# Substitutions in a minibinder against a Brucella DUF736 protein

## The starting design

The target was a DUF736 domain-containing protein from Brucella, possibly just one domain of it, and the binder was a helical miniprotein of 76 residues. All structures and binding outcomes here were predicted by computation, not measured.

Target sequence: MPAIGTISAGADGRFEGYLRTLFIDAPIALIPTLKSSRKAADFQIVSQGIPIGKAWIRVHPVTASNEILLLIEAPELPRPIHAFFALSQQSVQPAVFDIIWHPRSAAR

Starting binder: MSLAERFKDVYLGGTPEETRRFVAEHLDEILEIYLDIVERGYFVSLAEIAIHSTLSILIESDPRIRRRYEEVRRRR

Here is the predicted structure of the unmutated complex.
């Protein structure tokens, strides 16, 4: 499974987890924001107190399940990371979601 | 503004019904983008996540979209 990290629901509408790739090993948190428009981000992404991105809650237009879309930017990254996790994703560990960076391949 | 960015705006700011309508109105071009995403193997924008998330389900659940998907795929 092409996950670049894991994340779980925390207190007060937050999400907390980690990014773990070959060269990234960093905690992340999604901190709720007050939206200023329909398209504004629902969360600020922080790592160790430093803002590193934004996230949006969307209702999947077919399944009606919730997805969280992530945009992660930091000066050490060669390009922004675009990823997501699904709140209805099945997992061996309850309440833990995989952060997905790749489109799903054929055959599961 | 590109079609992908227009789709992202509908996805992030609109309703599920508006999103499905946008897909129907632009089906062939969105299917081309979907196939490019799958072939490349990673996302380069939030627009691509939105397109892939939406189309991966519609292709399996809607026979008309599945048929058009197969037609577009064969032409590539």

In binder helix 1, Asp9 formed a salt bridge with target Lys39, while Tyr11 and Leu12 lay among target Trp56, Arg58, Pro61 and Leu69. Helix 2 set Pro16, Thr19 and Arg20 against target Pro61. The following loop brought Tyr42 and Phe43 to target Trp101, and helix 3 met target residues including Trp56, His60, Val62 and His82.

Each step was compared with the reference, the best design so far, initially this one. Substitutions always refer to the binder.

## Step 1: F43Y

As a result of F43Y, predicted affinity was neither gained nor lost, and the reference stayed. Both loop aromatics rested on target Phe84, Trp101 and Pro103, with tyrosine exchanging His102 for His82. The added hydroxyl apparently offered little.

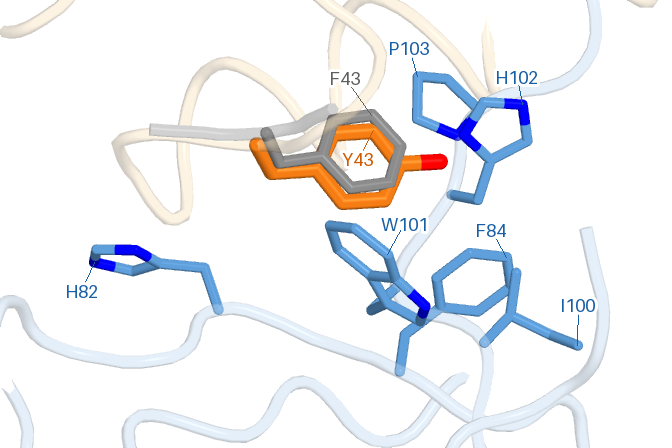
F43Y, with the old side chain gray, the new one orange, and target residues including Phe84, Trp101 and Pro103 blue. The close-ups each come from a single predicted structure, whose polar contacts are dashed; the text counts only contacts that most of the models share.

## Step 2: P16E

For the P16E variant, predicted affinity declined sharply. Pro16, at the start of binder helix 2, had leaned on target Pro61; with glutamate, no reliable pose emerged. A flexible, charged chain probably replaced that nonpolar ring contact poorly.

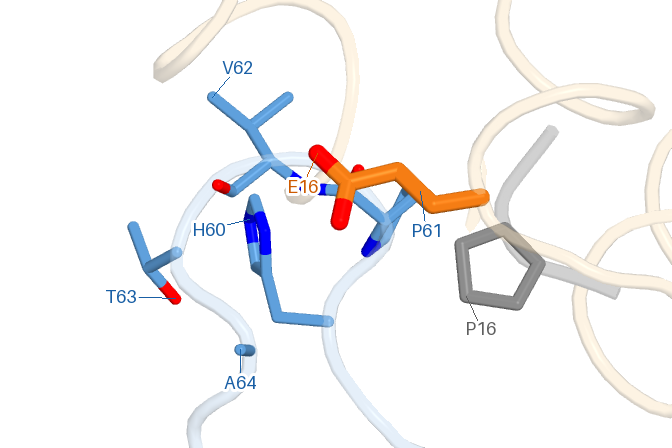
P16E laid onto the earlier pose, near target His60, Pro61 and Val62.

## Step 3: V44Y+S53F

Against the reference, V44Y+S53F was predicted to bind far more weakly, and its placement was uncertain. Binder loop residue Val44 had only grazed the target, whereas Ser53 in helix 3 had hydrogen-bonded to target His60 and Glu67. Phenylalanine cannot make those side-chain bonds, but either substitution could have been responsible.

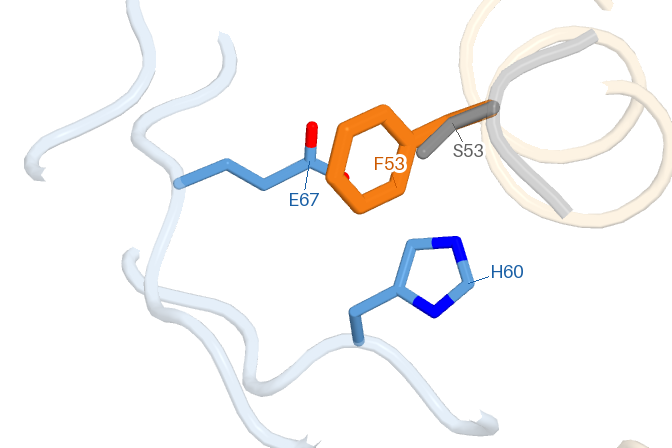
S53F with target His60 and Glu67.

## Step 4: P16Y

With P16Y, predicted affinity was lost. The binder adopted a different pose, in which Tyr16 met target Leu34 and bonded backbone to backbone with target Lys35. These contacts apparently did not compensate for the original fit at target Pro61.

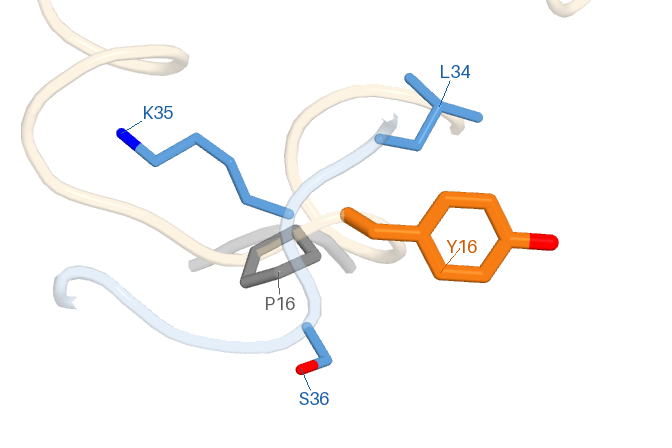
P16Y near target Leu34 and Lys35, with the old binder laid onto the new pose.

## Step 5: L12V

For L12V, computed affinity held steady, and Leu12 was retained. The shorter helix 1 side chain still reached target Trp56 but no longer Arg58. A new salt bridge between binder Glu18 and target Arg38 may have offset this.

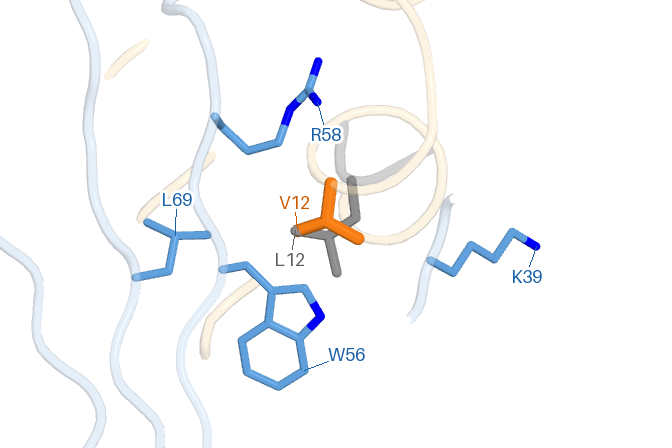
L12V with target Lys39, Trp56, Arg58 and Leu69.

## Step 6: D9P

The D9P variant was predicted to bind much more weakly than the reference, with no dependable pose. Proline removed the charge that had paired with target Lys39 and, lacking a backbone NH, may also have distorted helix 1.

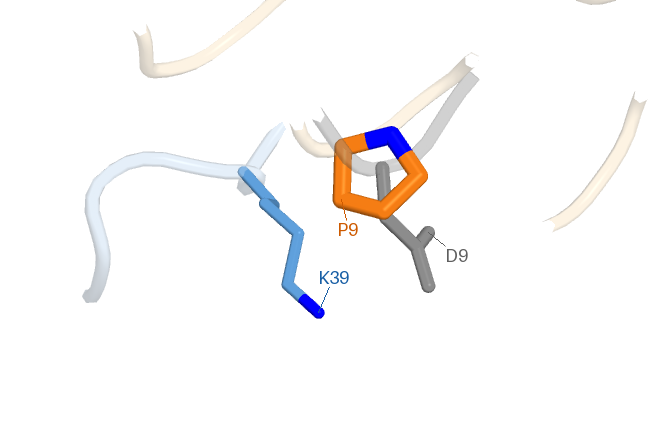
D9P laid onto the earlier pose, beside target Lys39.

## Step 7: G14R

G14R brought neither gain nor loss in predicted affinity and was not kept. The loop glycine had skimmed target Arg38 and Arg58. Although the pose changed, arginine merely brushed target Arg38, finding no substantial partner.

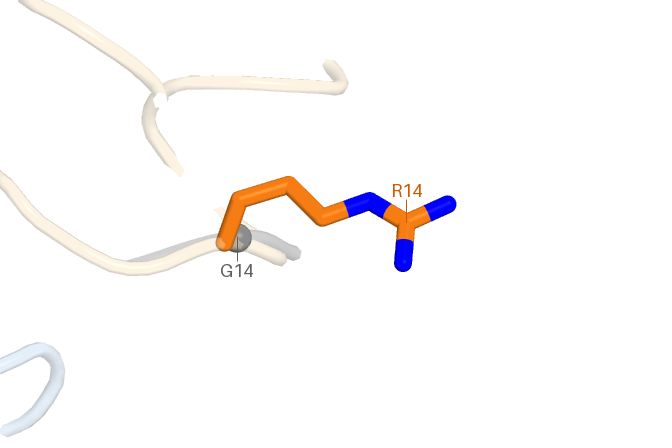
G14R, with the old binder laid onto the new pose and no target residue close enough to draw.

## Step 8: P16K

For P16K, modelled affinity fell steeply, and the binder could not be placed reliably. Acidic, aromatic and basic replacements had now all fared worse, suggesting that proline's compact shape against target Pro61, or its backbone rigidity, mattered more than charge.

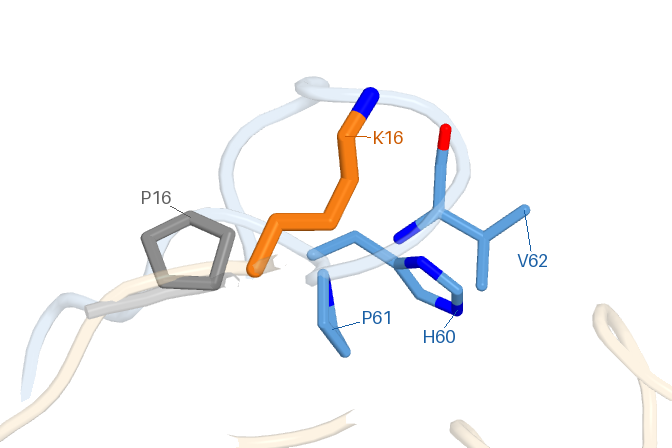
P16K laid onto the earlier pose, near target His60, Pro61 and Val62.

## Step 9: Y42E

The Y42E variant was predicted to bind far more tightly and became the reference. Tyrosine had lain against target Arg79 and Trp101; in a shifted pose, glutamate only skirted target Arg104, Ser105 and Ala106.

The stronger new contacts lay elsewhere. Binder Phe43 gained packing and a backbone-to-backbone hydrogen bond with target Arg104, and binder Glu18 paired with target Arg38. Meanwhile, binder Tyr11 lost its bond to target Glu67, and binder Leu12 left target Arg58. The benefit probably came from this resettling, perhaps helped by negative charge near the target's arginine-bearing tail.

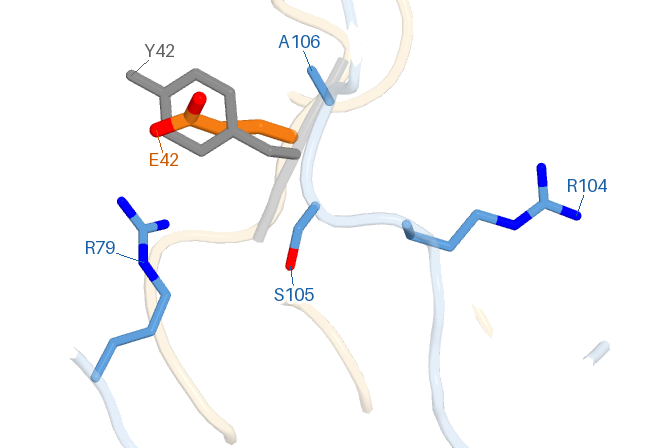
Y42E with target Arg79, Arg104, Ser105 and Ala106, the old binder laid onto the new pose.

## Step 10: R20Y

As a result of R20Y, much predicted affinity was lost relative to the new reference. Binder Arg20 had both touched target Pro61 and hydrogen-bonded to its backbone. Tyrosine yielded no trustworthy pose, perhaps because its stiff ring could not reproduce arginine's reach.

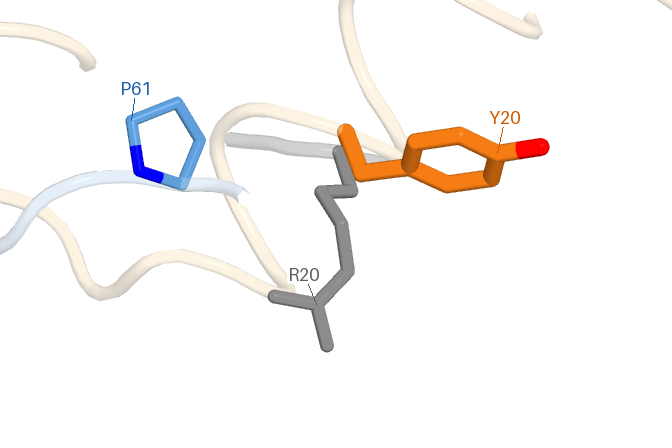
R20Y beside target Pro61.

## Step 11: L46S

For L46S, expected affinity dropped greatly, leaving the pose unresolved. Leu46 in binder helix 3 had nestled against target Trp56. Small, polar serine presumably could not cover that aromatic surface.

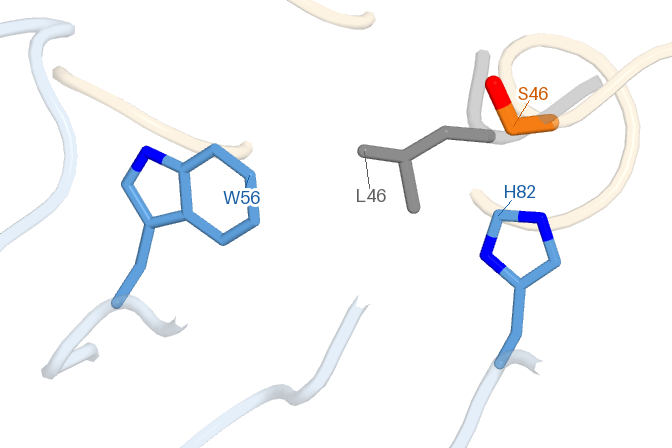
L46S with target Trp56 and His82.

## Step 12: F43Y+L58F

Compared with the reference, F43Y+L58F was predicted to bind far more weakly. Binder Tyr43 touched target Arg104 and Ser105 but lacked the earlier backbone bond. In helix 3, Phe58 reached target Pro61 as well as leucine's partner Val62, while binder Tyr11 and Arg20 lost hold of Pro61. Crowding was plausible, but F43Y had been tested alone only on the earlier reference, so neither substitution could be singled out.

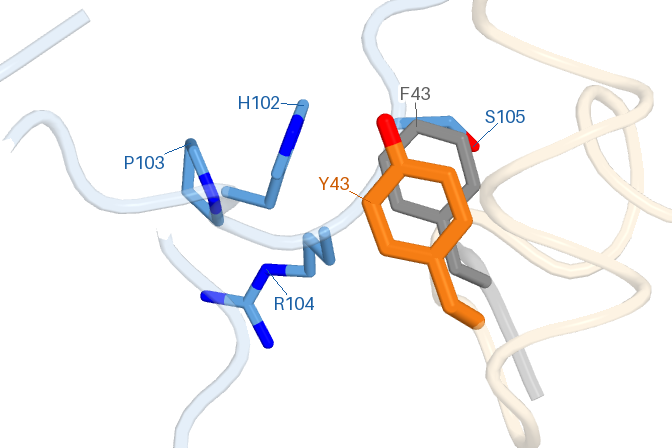
F43Y with target His102, Pro103, Arg104 and Ser105.

## Step 13: L12R+T15D

L12R+T15D cost a great deal of predicted affinity. In a different pose, binder Arg12 gave up leucine's contact with target Trp56 and scarcely reached target Lys35 and Arg38. Loop position 15 lost its faint contact with target Arg38. Losing nonpolar packing was a likely cause, though the two effects were not separated.

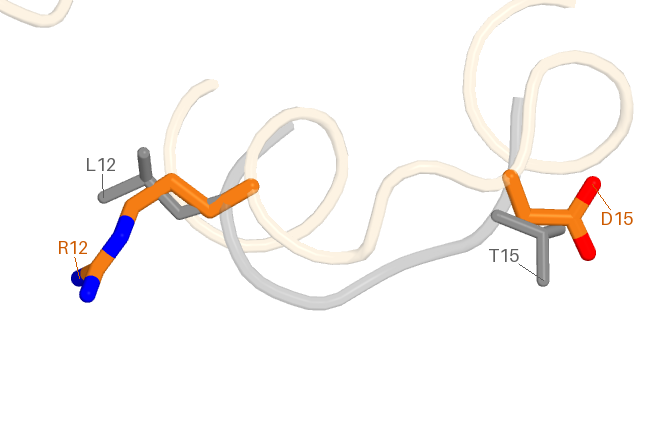
L12R+T15D, with the old binder laid onto the new pose and no target residue close enough to draw.

## Step 14: Y11E+T15S

For Y11E+T15S, computed affinity declined severely, and no credible pose remained. Binder Tyr11 had fitted against target Pro61 and Leu69, its backbone bonding to target Arg58, whereas binder Thr15 was peripheral. Loss of the ring was therefore the likelier, though unproven, cause.

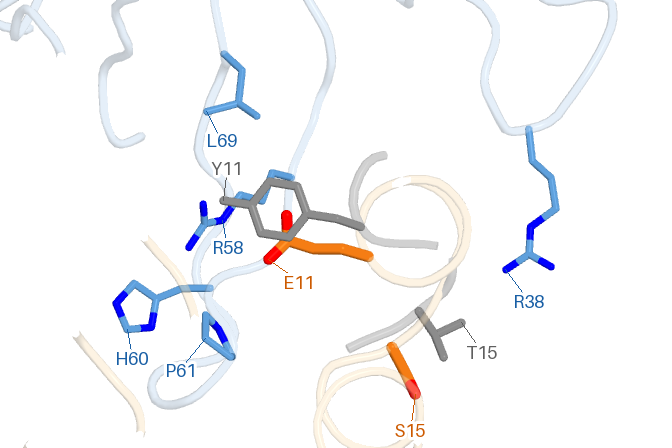
Y11E+T15S with target Arg38, Arg58, Pro61 and Leu69.

## Step 15: F43K+I57A

The F43K+I57A variant was predicted to bind more tightly and became the reference, retaining Y42E. Binder Lys43 kept the backbone bond with target Arg104, added hydrogen bonds to the backbone of target Pro103 and Ser105, and touched Ala106 on the same tail. Lysine's amine can donate to exposed carbonyls, which phenylalanine's ring cannot. In helix 3, Ala57 kept target Val62 but released Thr63. The gain belonged to the pair, since neither was tested alone.

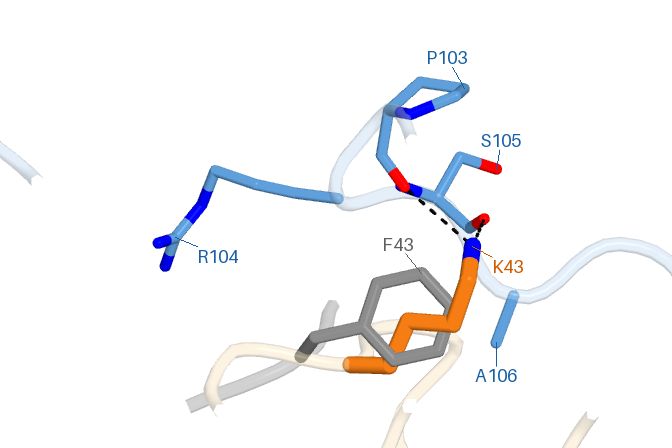
F43K with target Pro103, Arg104, Ser105 and Ala106.

## Step 16: V44A+I49Q

With V44A+I49Q, predicted affinity was lost. Binder Ala44 no longer rested on target Arg104, and Gln49 in helix 3 kept target His82 but not His102. Binder Lys43 lost its bonds to target Pro103 and Arg104. The loop's grip seemed to suffer despite new contacts, including a salt bridge from binder Glu42 to target Arg79.

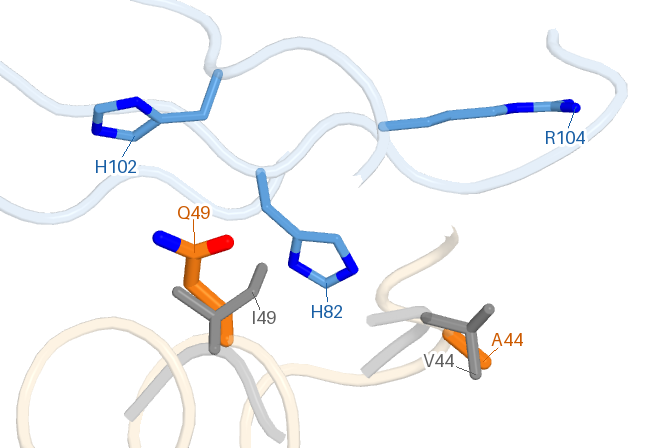
V44A+I49Q with target His82, His102 and Arg104.

## Step 17: T19V+I49Q

For T19V+I49Q, predicted affinity held steady, so the reference stood. Binder Val19, similar in shape to threonine, still met target Pro61. Binder Gln49 left target His82 but hydrogen-bonded to His102. Tolerance of glutamine here hinted that V44A drove the preceding loss, without proving it.

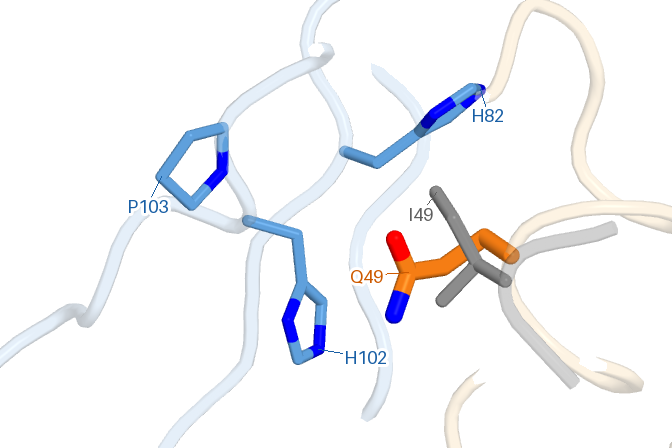
I49Q with target His82, His102 and Pro103.

## Step 18: I49V

The I49V variant and the reference were predicted to bind about equally, and Ile49 stayed. Valine preserved the contacts with target His82 and His102, suggesting that isoleucine's extra carbon was dispensable.

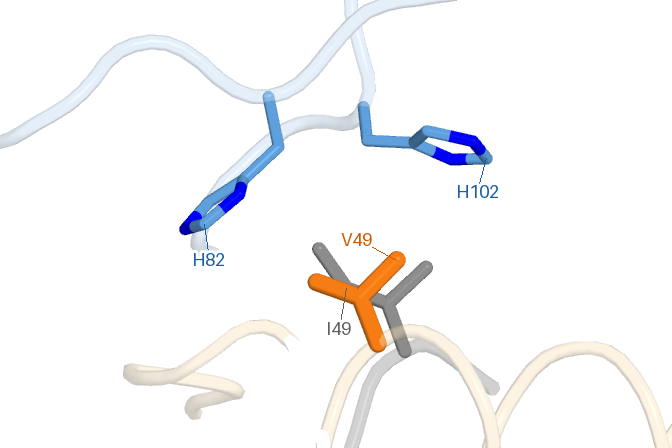
I49V with target His82 and His102.

## What the predictions favored

The best design was Y42E+F43K+I57A, with a confidently modelled interface and far stronger predicted binding than the start.

Final binder: MSLAERFKDVYLGGTPEETRRFVAEHLDEILEIYLDIVERGEKVSLAEIAIHSTLSALIESDPRIRRRYEEVRRRR

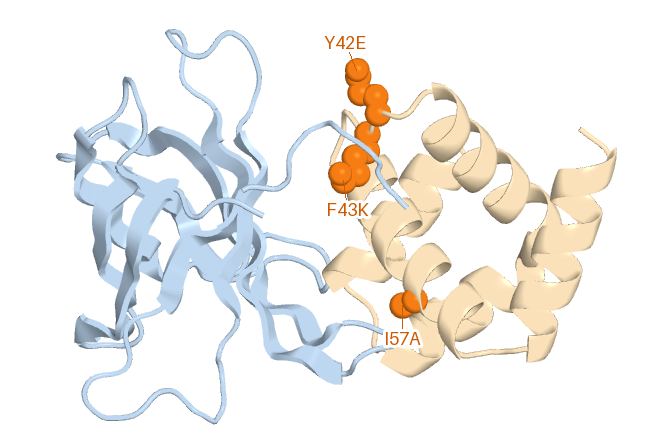
The final complex, with the target pale blue, the binder pale orange and the side chains of Y42E+F43K+I57A as orange spheres.

The predictions favored close packing on two target landmarks. Target Pro61 was surrounded by the binder's aromatic Tyr11, compact Pro16 and hydrogen-bonding Arg20. Target Trp56 suited aliphatic side chains at binder positions 12 and 46. Nearby, acidic binder Asp9 and Glu18 paired with target Lys39 and Arg38.

Along the target's tail, they favored a largely polar binder loop. In the final model, Glu42 formed a salt bridge with target Arg104, Lys43 bonded to the tail's backbone, and Val44 lay against that same arginine. Binder position 49 was more forgiving, accepting valine or, alongside T19V, glutamine.

They disfavored replacing binder Pro16, or introducing proline at 9, tyrosine at 20 or serine at 46. On the less certain evidence of paired substitutions, they also argued against charge at 11 or 12, bulky rings at 53 or 58, and replacing Val44.